# Substitutions in a minibinder against a Sphingopyxis HutD-family protein

Target, a HutD-family protein from Sphingopyxis: MTSVRHLPAEARIARAWRNGGGVTRDVALFPEGAGDEDFLWRASIATIAADGPFSPWPGVDRALMLLHGKLTLAVGDDERDLEAGDPAQAFAGEEAVSARPCGGACIVLNLMARRGDARIMLERWTTGRLSKADQLLLLAESATTIGLNGQSINLAAEDALLLTPKEVTGLTFDHPVIVAEIFSGAEQFAQI

Starting minibinder, 63 residues: MDVEKYIKDHDLTEEEIKKFKKNLEKMGITYEEMLEMFQKFFDENKDKKTPEEIAKDFFKVSI

Co-folded model of the target and the binder:
């Protein structure tokens, strides 16, 4: 029996940015019920329509992946031109970060991990892989069928699954999937 | 819920409200759609938080 949380895009609750330049929808927060001050890790999807800075997050490491549109991301003195399909961009939450959408609103996936409590690796996977992570968050970019331990799970675009890799005996995708591998402390290695 | 009244009652000037509405247009979101977003957020949190806490939590600076 596999613990799987289905996190459908249609169930997400949006929050508007104070300046009106964006909207954020939380995908998952850990532990369940955590808020902005006490999450260990957090995943969200944001629509960004206006140039502007990101909020600082002291003590947090971030990974950002562009899902739709074109975006110039400034991280300190480093400017990064992004298109959908580009790999995740990592930066410390203390960095001065700003975003400039190019030619229309952008959609980003944002992963945050409180430094010392969690670490996240964010990639696109074309096939399932064995993982030593404590948790996996899978996000579909398009309609995708996930094979998990002999069962089929259908995901719409932007639907996510949260699962425990130790319980996984088989994992397949019929399209590439965004995967966040979440590592919590040294004990995850000892539990193999 | 009347989000415009709430915003005015909590330290935003009329000019700041106008700018907020203009930025929503850039996002392709009508003011009515924003009110619907707020109502859904309110309903999710009303058993856990006060109306003032809910409004503050809804309006983040950014991600």
């Amino acid at each position: 029996m596999t613990s799987v949380r289905h996190l459908p895009a249609e169930a997400r609750i949006a929050r508007a940015w104070r300046n009106g330049g964006g909207v954020t929808r939380d995908v998952a927060l850990f532990p369940e019920g955590a808020g902005d001050e006490d999450f260990l890790w957090r995943a969200s999807i944001a629509t960004i329509a206006a140039d502007g800075p990101f909020s600082p997050w002291p003590g947090v490491d971030r990974a950002l992946m562009l899902l739709h549109g074109k975006l110039t991301l400034a991280v300190g003195d480093d400017e990064r031109d992004l298109e959908a399909g580009d790999p995740a961009q990592a930066f410390a939450g203390e960095e001065a970060v700003s975003a400039r959408p190019c030619g229309g609103a952008c959609i980003v996936l944002n992963l945050m991990a409180r430094r010392g409590d969690a670490r996240i690796m964010l990639e696109r996977w074309t096939t399932g892989r064995l993982s030593k992570a404590d948790q996996l968050l899978l996000l579909a970019e398009s309609a995708t069928t996930i094979g998990l331990n002999g069962q089929s799970i259908n995901l719409a675009a932007e639907d996510a699954l949260l699962l425990t890799p130790k319980e996984v005996t088989g994992l397949t995708f019929d399209h590439p999937v965004i995967v966040a591998e979440i590592f919590s402390g040294a004990e995850q290695f000892a539990q193999i | 819920m009347d989000v415009e009244k709430y915003i005015k009652d909590h330290d935003l000037t009329e000019e700041e409200i106008k700018k907020f509405k203009k930025n929503l247009e850039k996002m392709g979101i009508t003011y009515e759609e924003m009110l619907e977003m707020f109502q859904k957020f309110f309903d999710e949190n009303k058993d856990k938080k006060t109306p003032e806490e809910i409004a503050k939590d809804f309006f983040k600076v950014s991600i």

The site spans target strand residues such as R15, A16 and W17 and nearby loops, including R18 to G21 and P53 to S55. The binder lays its C-terminal segment, D57 to I63, along this surface through backbone hydrogen bonds, with helices 2 and 3 packing alongside.

Structures and binding changes alike are computed predictions, not measurements. Each trial is compared with the current lead, initially the starting design.

## Trial 1: K40M and S62W

K40M with S62W is expected to hurt binding. Binder K40 only grazes target I13, whereas S62 rests on target W17 and hydrogen-bonds to the P53 and S55 backbones. Tryptophan may be too bulky there, but the variant has no reliable pose to inspect.

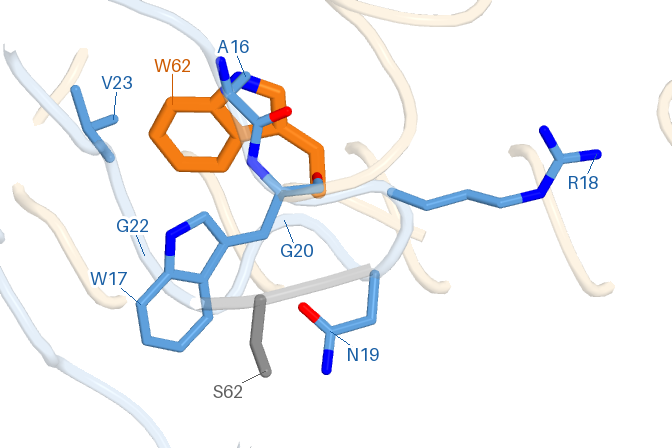
S62W overlaid on the earlier pose, with the old side chain gray, the new one orange and target residues, including W17 and R18, blue. Here and below, any dashes link polar atoms that lie close in one sampled model; only those that persist from model to model count as bonds in the text.

## Trial 2: F59M and S62L

Together, F59M and S62L are predicted to hurt badly. Methionine replaces a ring that sits against target A16, and leucine removes the hydroxyl that bonds to the target backbone. Either loss could matter, and the new contacts are uncertain.

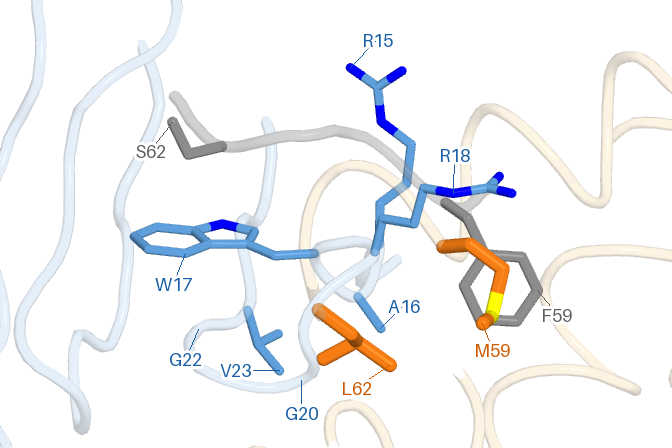
S62L and F59M overlaid on the earlier pose, beside target R15 to R18.

## Trial 3: N23D and K60Q

The prediction for N23D with K60Q is that they hurt severely. Binder N23 hydrogen-bonds to the backbone of target N19, and aspartate lacks its donor group. Binder K60 lies against target R15, near the like charges of R15 and R42. Glutamine would ease that repulsion, yet the variant cannot be placed with confidence.

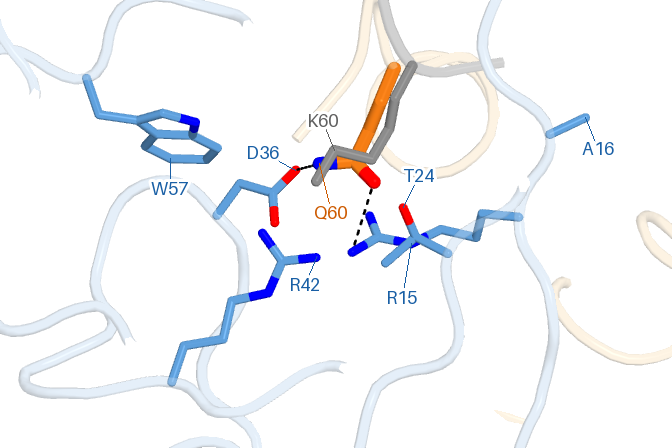
K60Q with target R15, D36 and R42.

## Trial 4: E44G and F59Y

Pairing E44G with F59Y is expected to hurt. Binder E44 hardly reaches target I13, but glycine could loosen helix 3. Tyrosine adds a polar hydroxyl to the ring that meets target A16. Without a dependable pose, both explanations are tentative.

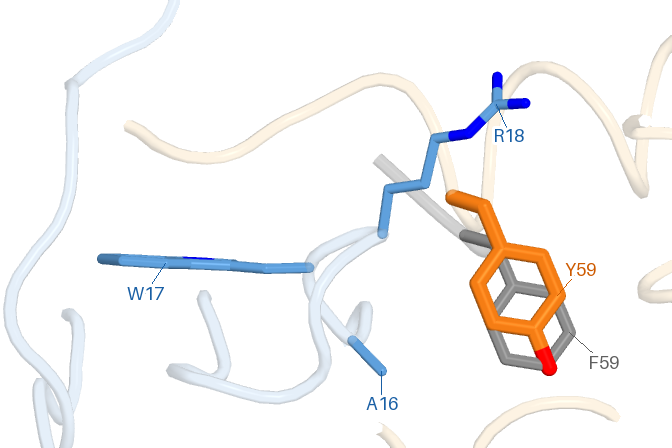
F59Y with target A16, W17 and R18.

## Trial 5: N23L and K26R

N23L and K26R, both in helix 2, are predicted to hurt greatly. Leucine cannot reproduce the hydrogen bond from binder N23 to target N19, while K26 has only a glancing contact with target A49 to lose. The first seems the likelier cost, though the bound arrangement is unresolved.

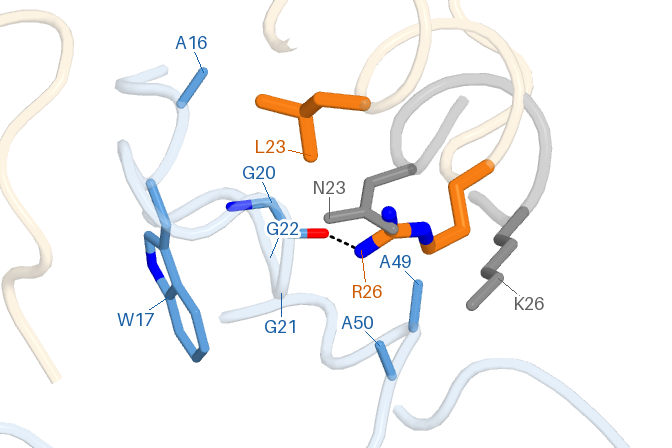
N23L and K26R with target G20, G21, A49 and A50.

## Trial 6: V61Y and I63W

V61Y with I63W is expected to leave binding about unchanged, and the pair is not kept. Binder Y61 stays as peripheral as valine. W63 retains the isoleucine's packing, including target W17, A46 and F54, reaches I48 and V108, and adds hydrogen bonds to S44 and R62. This pocket appears to accept a larger hydrophobe, though the extra contacts bring no evident gain.

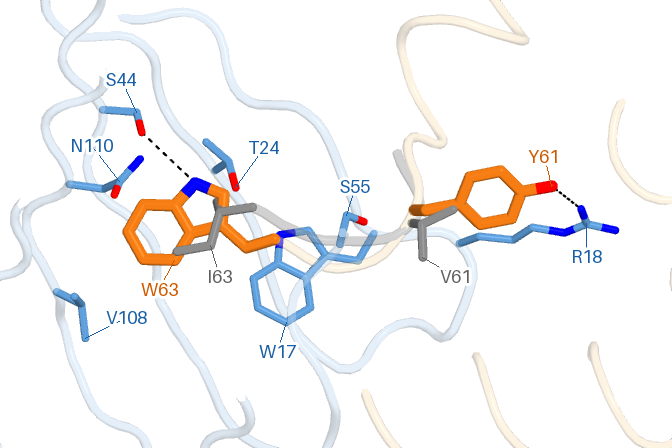
I63W and V61Y with target W17, S44, S55 and V108.

## Trial 7: F20S and K60Y

Combining F20S with K60Y hurts predicted binding. Serine gives up the ring that covers target A16 and G20, and tyrosine puts a bulky group beside target R15. Lost packing or crowding could be responsible, but no trustworthy pose emerges.

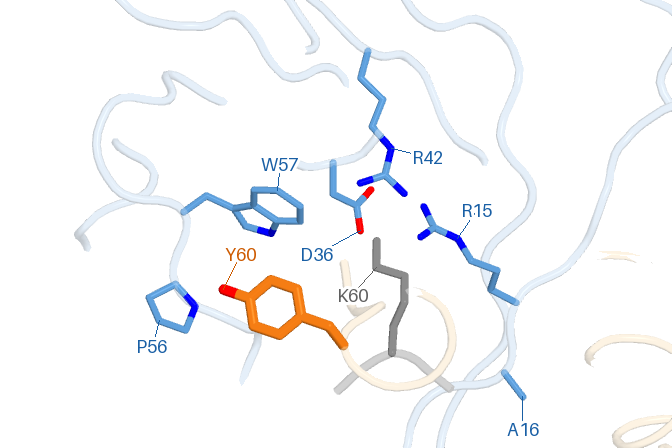
K60Y with target R15, D36, R42 and W57.

## Trial 8: F58E and S62L

F58E plus S62L is expected to hurt sharply. Binder F58 packs against target R15 and A16 and pairs with the A16 backbone. The variant's placement is uncertain, but a charge probably suits this packed position poorly, and the S62 hydroxyl is again missing.

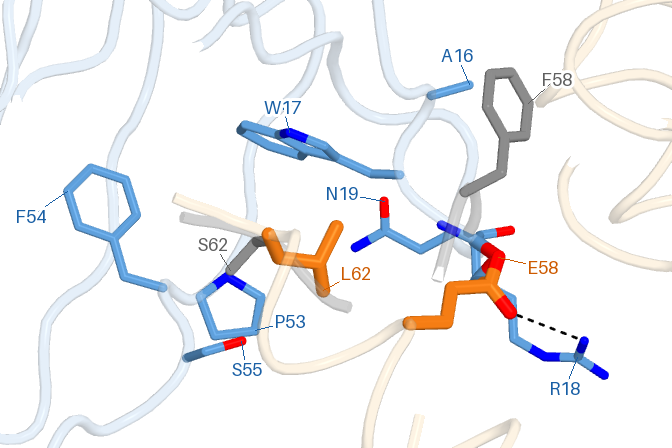
S62L and F58E with target A16, W17, P53 and S55.

## Trial 9: F41Y and F58D

With F41Y and F58D, predicted binding is badly hurt and the pose becomes unreliable. Both binder phenylalanines lie against target R15, and F41 also covers target I13. Aspartate might seem a good partner for arginine, but the result suggests that this patch prefers nonpolar rings.

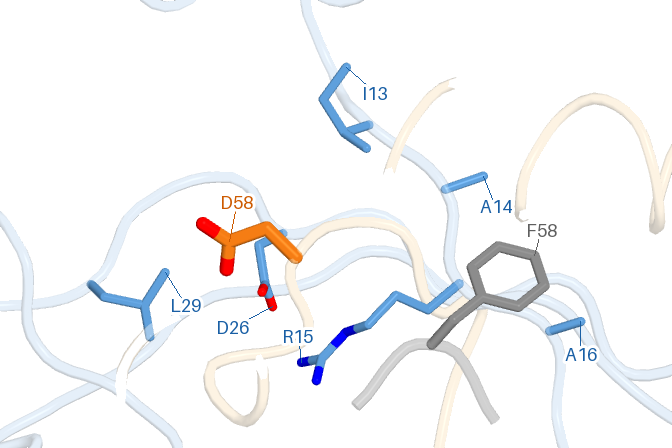
F58D overlaid on the earlier pose, beside target I13 to A16.

## Trial 10: D11V and E44K

D11V with E44K is expected to help. Binder D11 has no steady target contact, whereas V11 hydrogen-bonds through its backbone to target R18, against which binder F59 now also packs. Position 44 only brushes target I13 before and after. Because the new bond uses the backbone, the benefit may come from a shift in how the binder sits. Both substitutions enter the current lead.

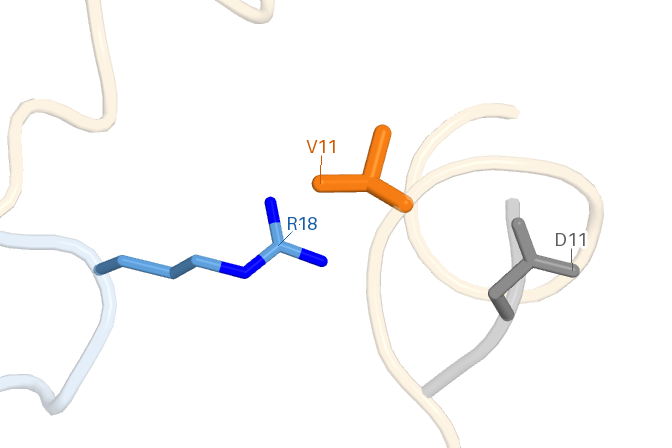
D11V beside target R18, with the old binder overlaid on the new pose.

## Trial 11: M27A and K60G

Making M27A and K60G together is predicted to help. Binder A27 keeps only target A49 from methionine's broad footprint. G60 gives up the lysine's salt bridge to target D36, but sheds the like charge near R15 and pairs with the backbones of both A16 and R18, where the current lead's K60 pairs with R18 alone.

Binder K19 now bonds to target N19, while binder N23 moves its hydrogen bond to target G20 and meets A50. Smaller side chains may let the binder settle better, though neither substitution is isolated. Both are carried forward.

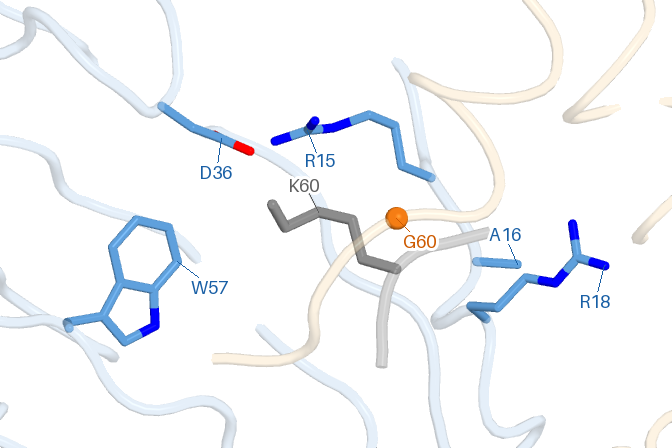
K60G with target R15, A16, R18 and D36.

## Trial 12: F58L and S62L

F58L alongside S62L is expected to hurt heavily, and leaves no credible pose. Leucine keeps position 58 hydrophobic but lacks the flat ring lying against target R15 and A16. At 62 it cannot replace the hydroxyl's bonds to target S55. S62L is a recurring suspect, though always accompanied by another change.

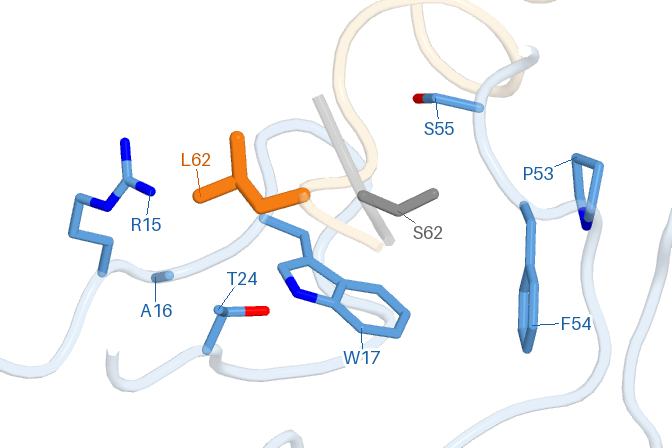
S62L with target W17, P53, F54 and S55.

## Trial 13: G60K and V61I

Restoring lysine through G60K, together with V61I, is predicted to hurt. Binder K60 keeps the backbone pairing but returns a positive charge to the neighborhood of target R15. I61 loses valine's packing against target S55 and W57, and binder E16 loses its salt bridge to target R18. Repulsion and poorer fit may both contribute.

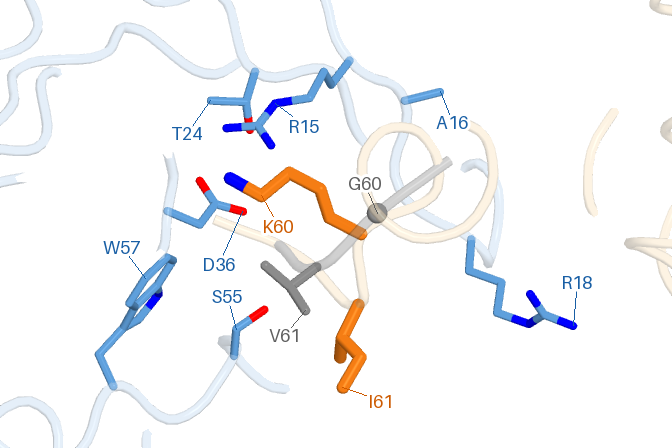
G60K and V61I with target R15, R18, S55 and W57.

## Trial 14: V11T and I63A

V11T and I63A are expected to hurt a great deal. Binder T11 preserves the backbone bond to target R18. A63 still touches target W17 and F54 but no longer reaches A46 or N110. An underfilled pocket is a plausible cause, although helix 2 also rearranges its polar contacts.

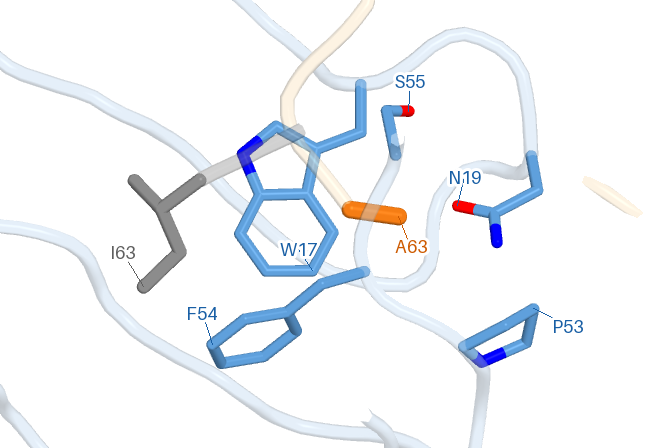
I63A beside target W17, F54 and S55, with the old binder overlaid on the new pose.

## Trial 15: K19Q and G60W

Introducing K19Q and G60W hurts modelled binding severely. Binder Q19 loses the hydrogen bond to the target N19 backbone. W60 keeps its backbone bonds and adds packing against target R15, W17 and T24, but binder V61 comes away from target W57. The large ring may gain its contacts at its neighbors' expense.

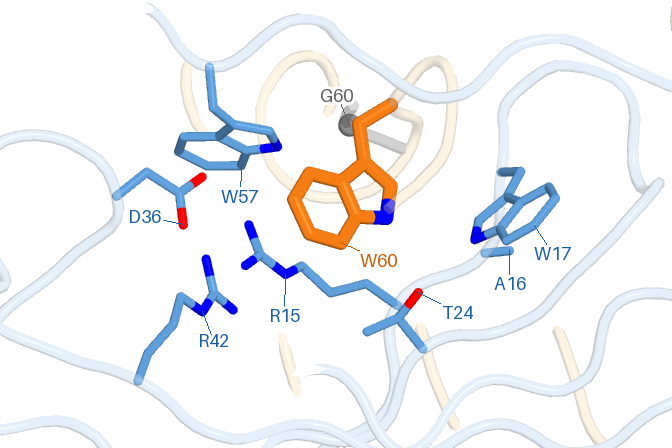
G60W with target R15, W17, T24 and W57.

## Trial 16: L12V and F59L

The pair L12V and F59L is predicted to hurt strongly. Binder position 12 remains marginal to target R18. L59 keeps R18 but loses target A16, and the bond from binder V11 to R18 disappears. Phenylalanine seems better shaped to span both target residues.

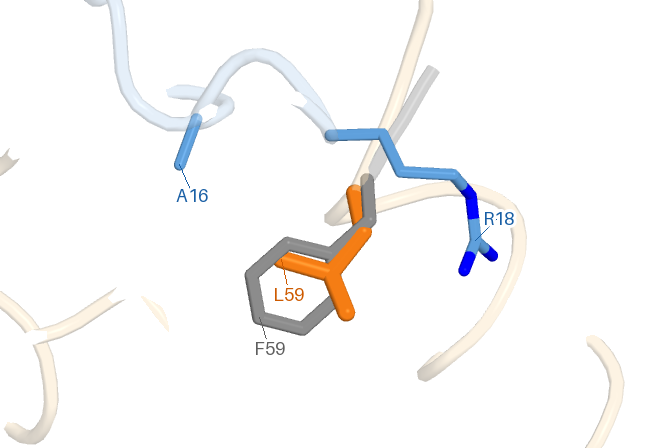
F59L with target A16 and R18.

## Trial 17: A27G and F59L

A27G with F59L is expected to hurt. Binder G27 loses alanine's packing against target A49 and may weaken helix 2, while L59 only skims target A16 to R18. This again suggests that the ring matters, though the contacts do not explain why the penalty is milder than in trial 16.

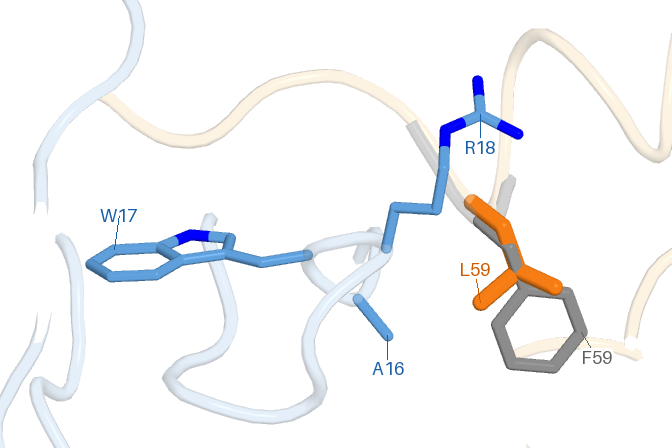
F59L with target A16, W17 and R18.

## Trial 18: V11Y and V61G

Together, V11Y and V61G are predicted to hurt badly. Binder Y11 packs against target R18 and hydrogen-bonds to it. G61 gains a backbone bond to target A16 but gives up valine's contacts with S55 and W57. Lost packing and the flexibility of consecutive glycines may outweigh those gains.

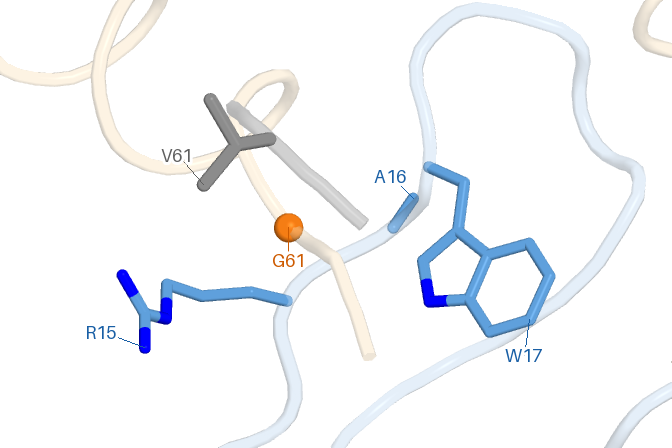
V61G beside target R15, A16 and W17, with the old binder overlaid on the new pose.

## The design with D11V, M27A, E44K and K60G

The best of the series is the trial 11 variant, which is predicted to bind far better than the starting design.

Final sequence: MDVEKYIKDHVLTEEEIKKFKKNLEKAGITYEEMLEMFQKFFDKNKDKKTPEEIAKDFFGVSI

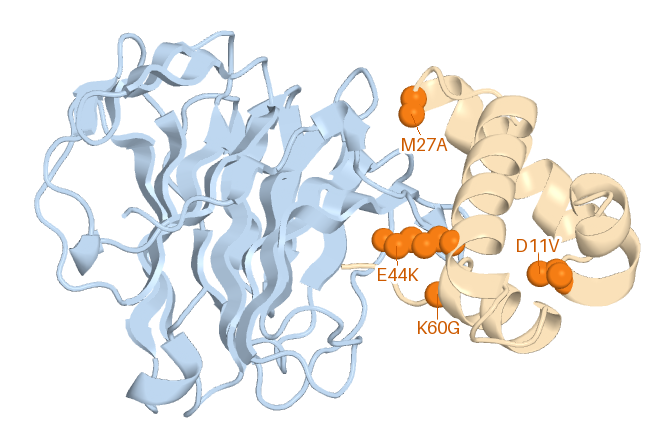
The whole final complex, with the target pale blue, the binder pale orange and side chains that differ from the start as orange spheres.

## What this target wants from a binder

The predictions favor a C-terminal segment that pairs with the backbone of target A16, R18 and S55. Because every trial changes two residues, the preferences at single positions are inferences.

Along that segment, they favor phenylalanine at binder positions 58 and 59 to cover target R15, A16 and R18, glycine at 60 beside target R15, and valine at 61 against target S55 and W57. Position 62 suits a small hydroxyl-bearing serine, and 63 needs a substantial hydrophobe, isoleucine or tryptophan, for the pocket around target W17, A46 and F54.

In the binder's helices, the favored design uses F20, M37 and F41 for nonpolar packing and a compact A27 against target A49. Binder E16, K19 and N23 supply polar contacts to the target's R18 to G20 loop, joined by the backbone of V11, which is favored together with K44.

The predictions argue against acidic residues at binder position 58, leucine at 59, bulk or positive charge at 60, large hydrophobes at 62, loss of the hydrogen-bond donor at 23, and trimming of the side chains at 61 or 63.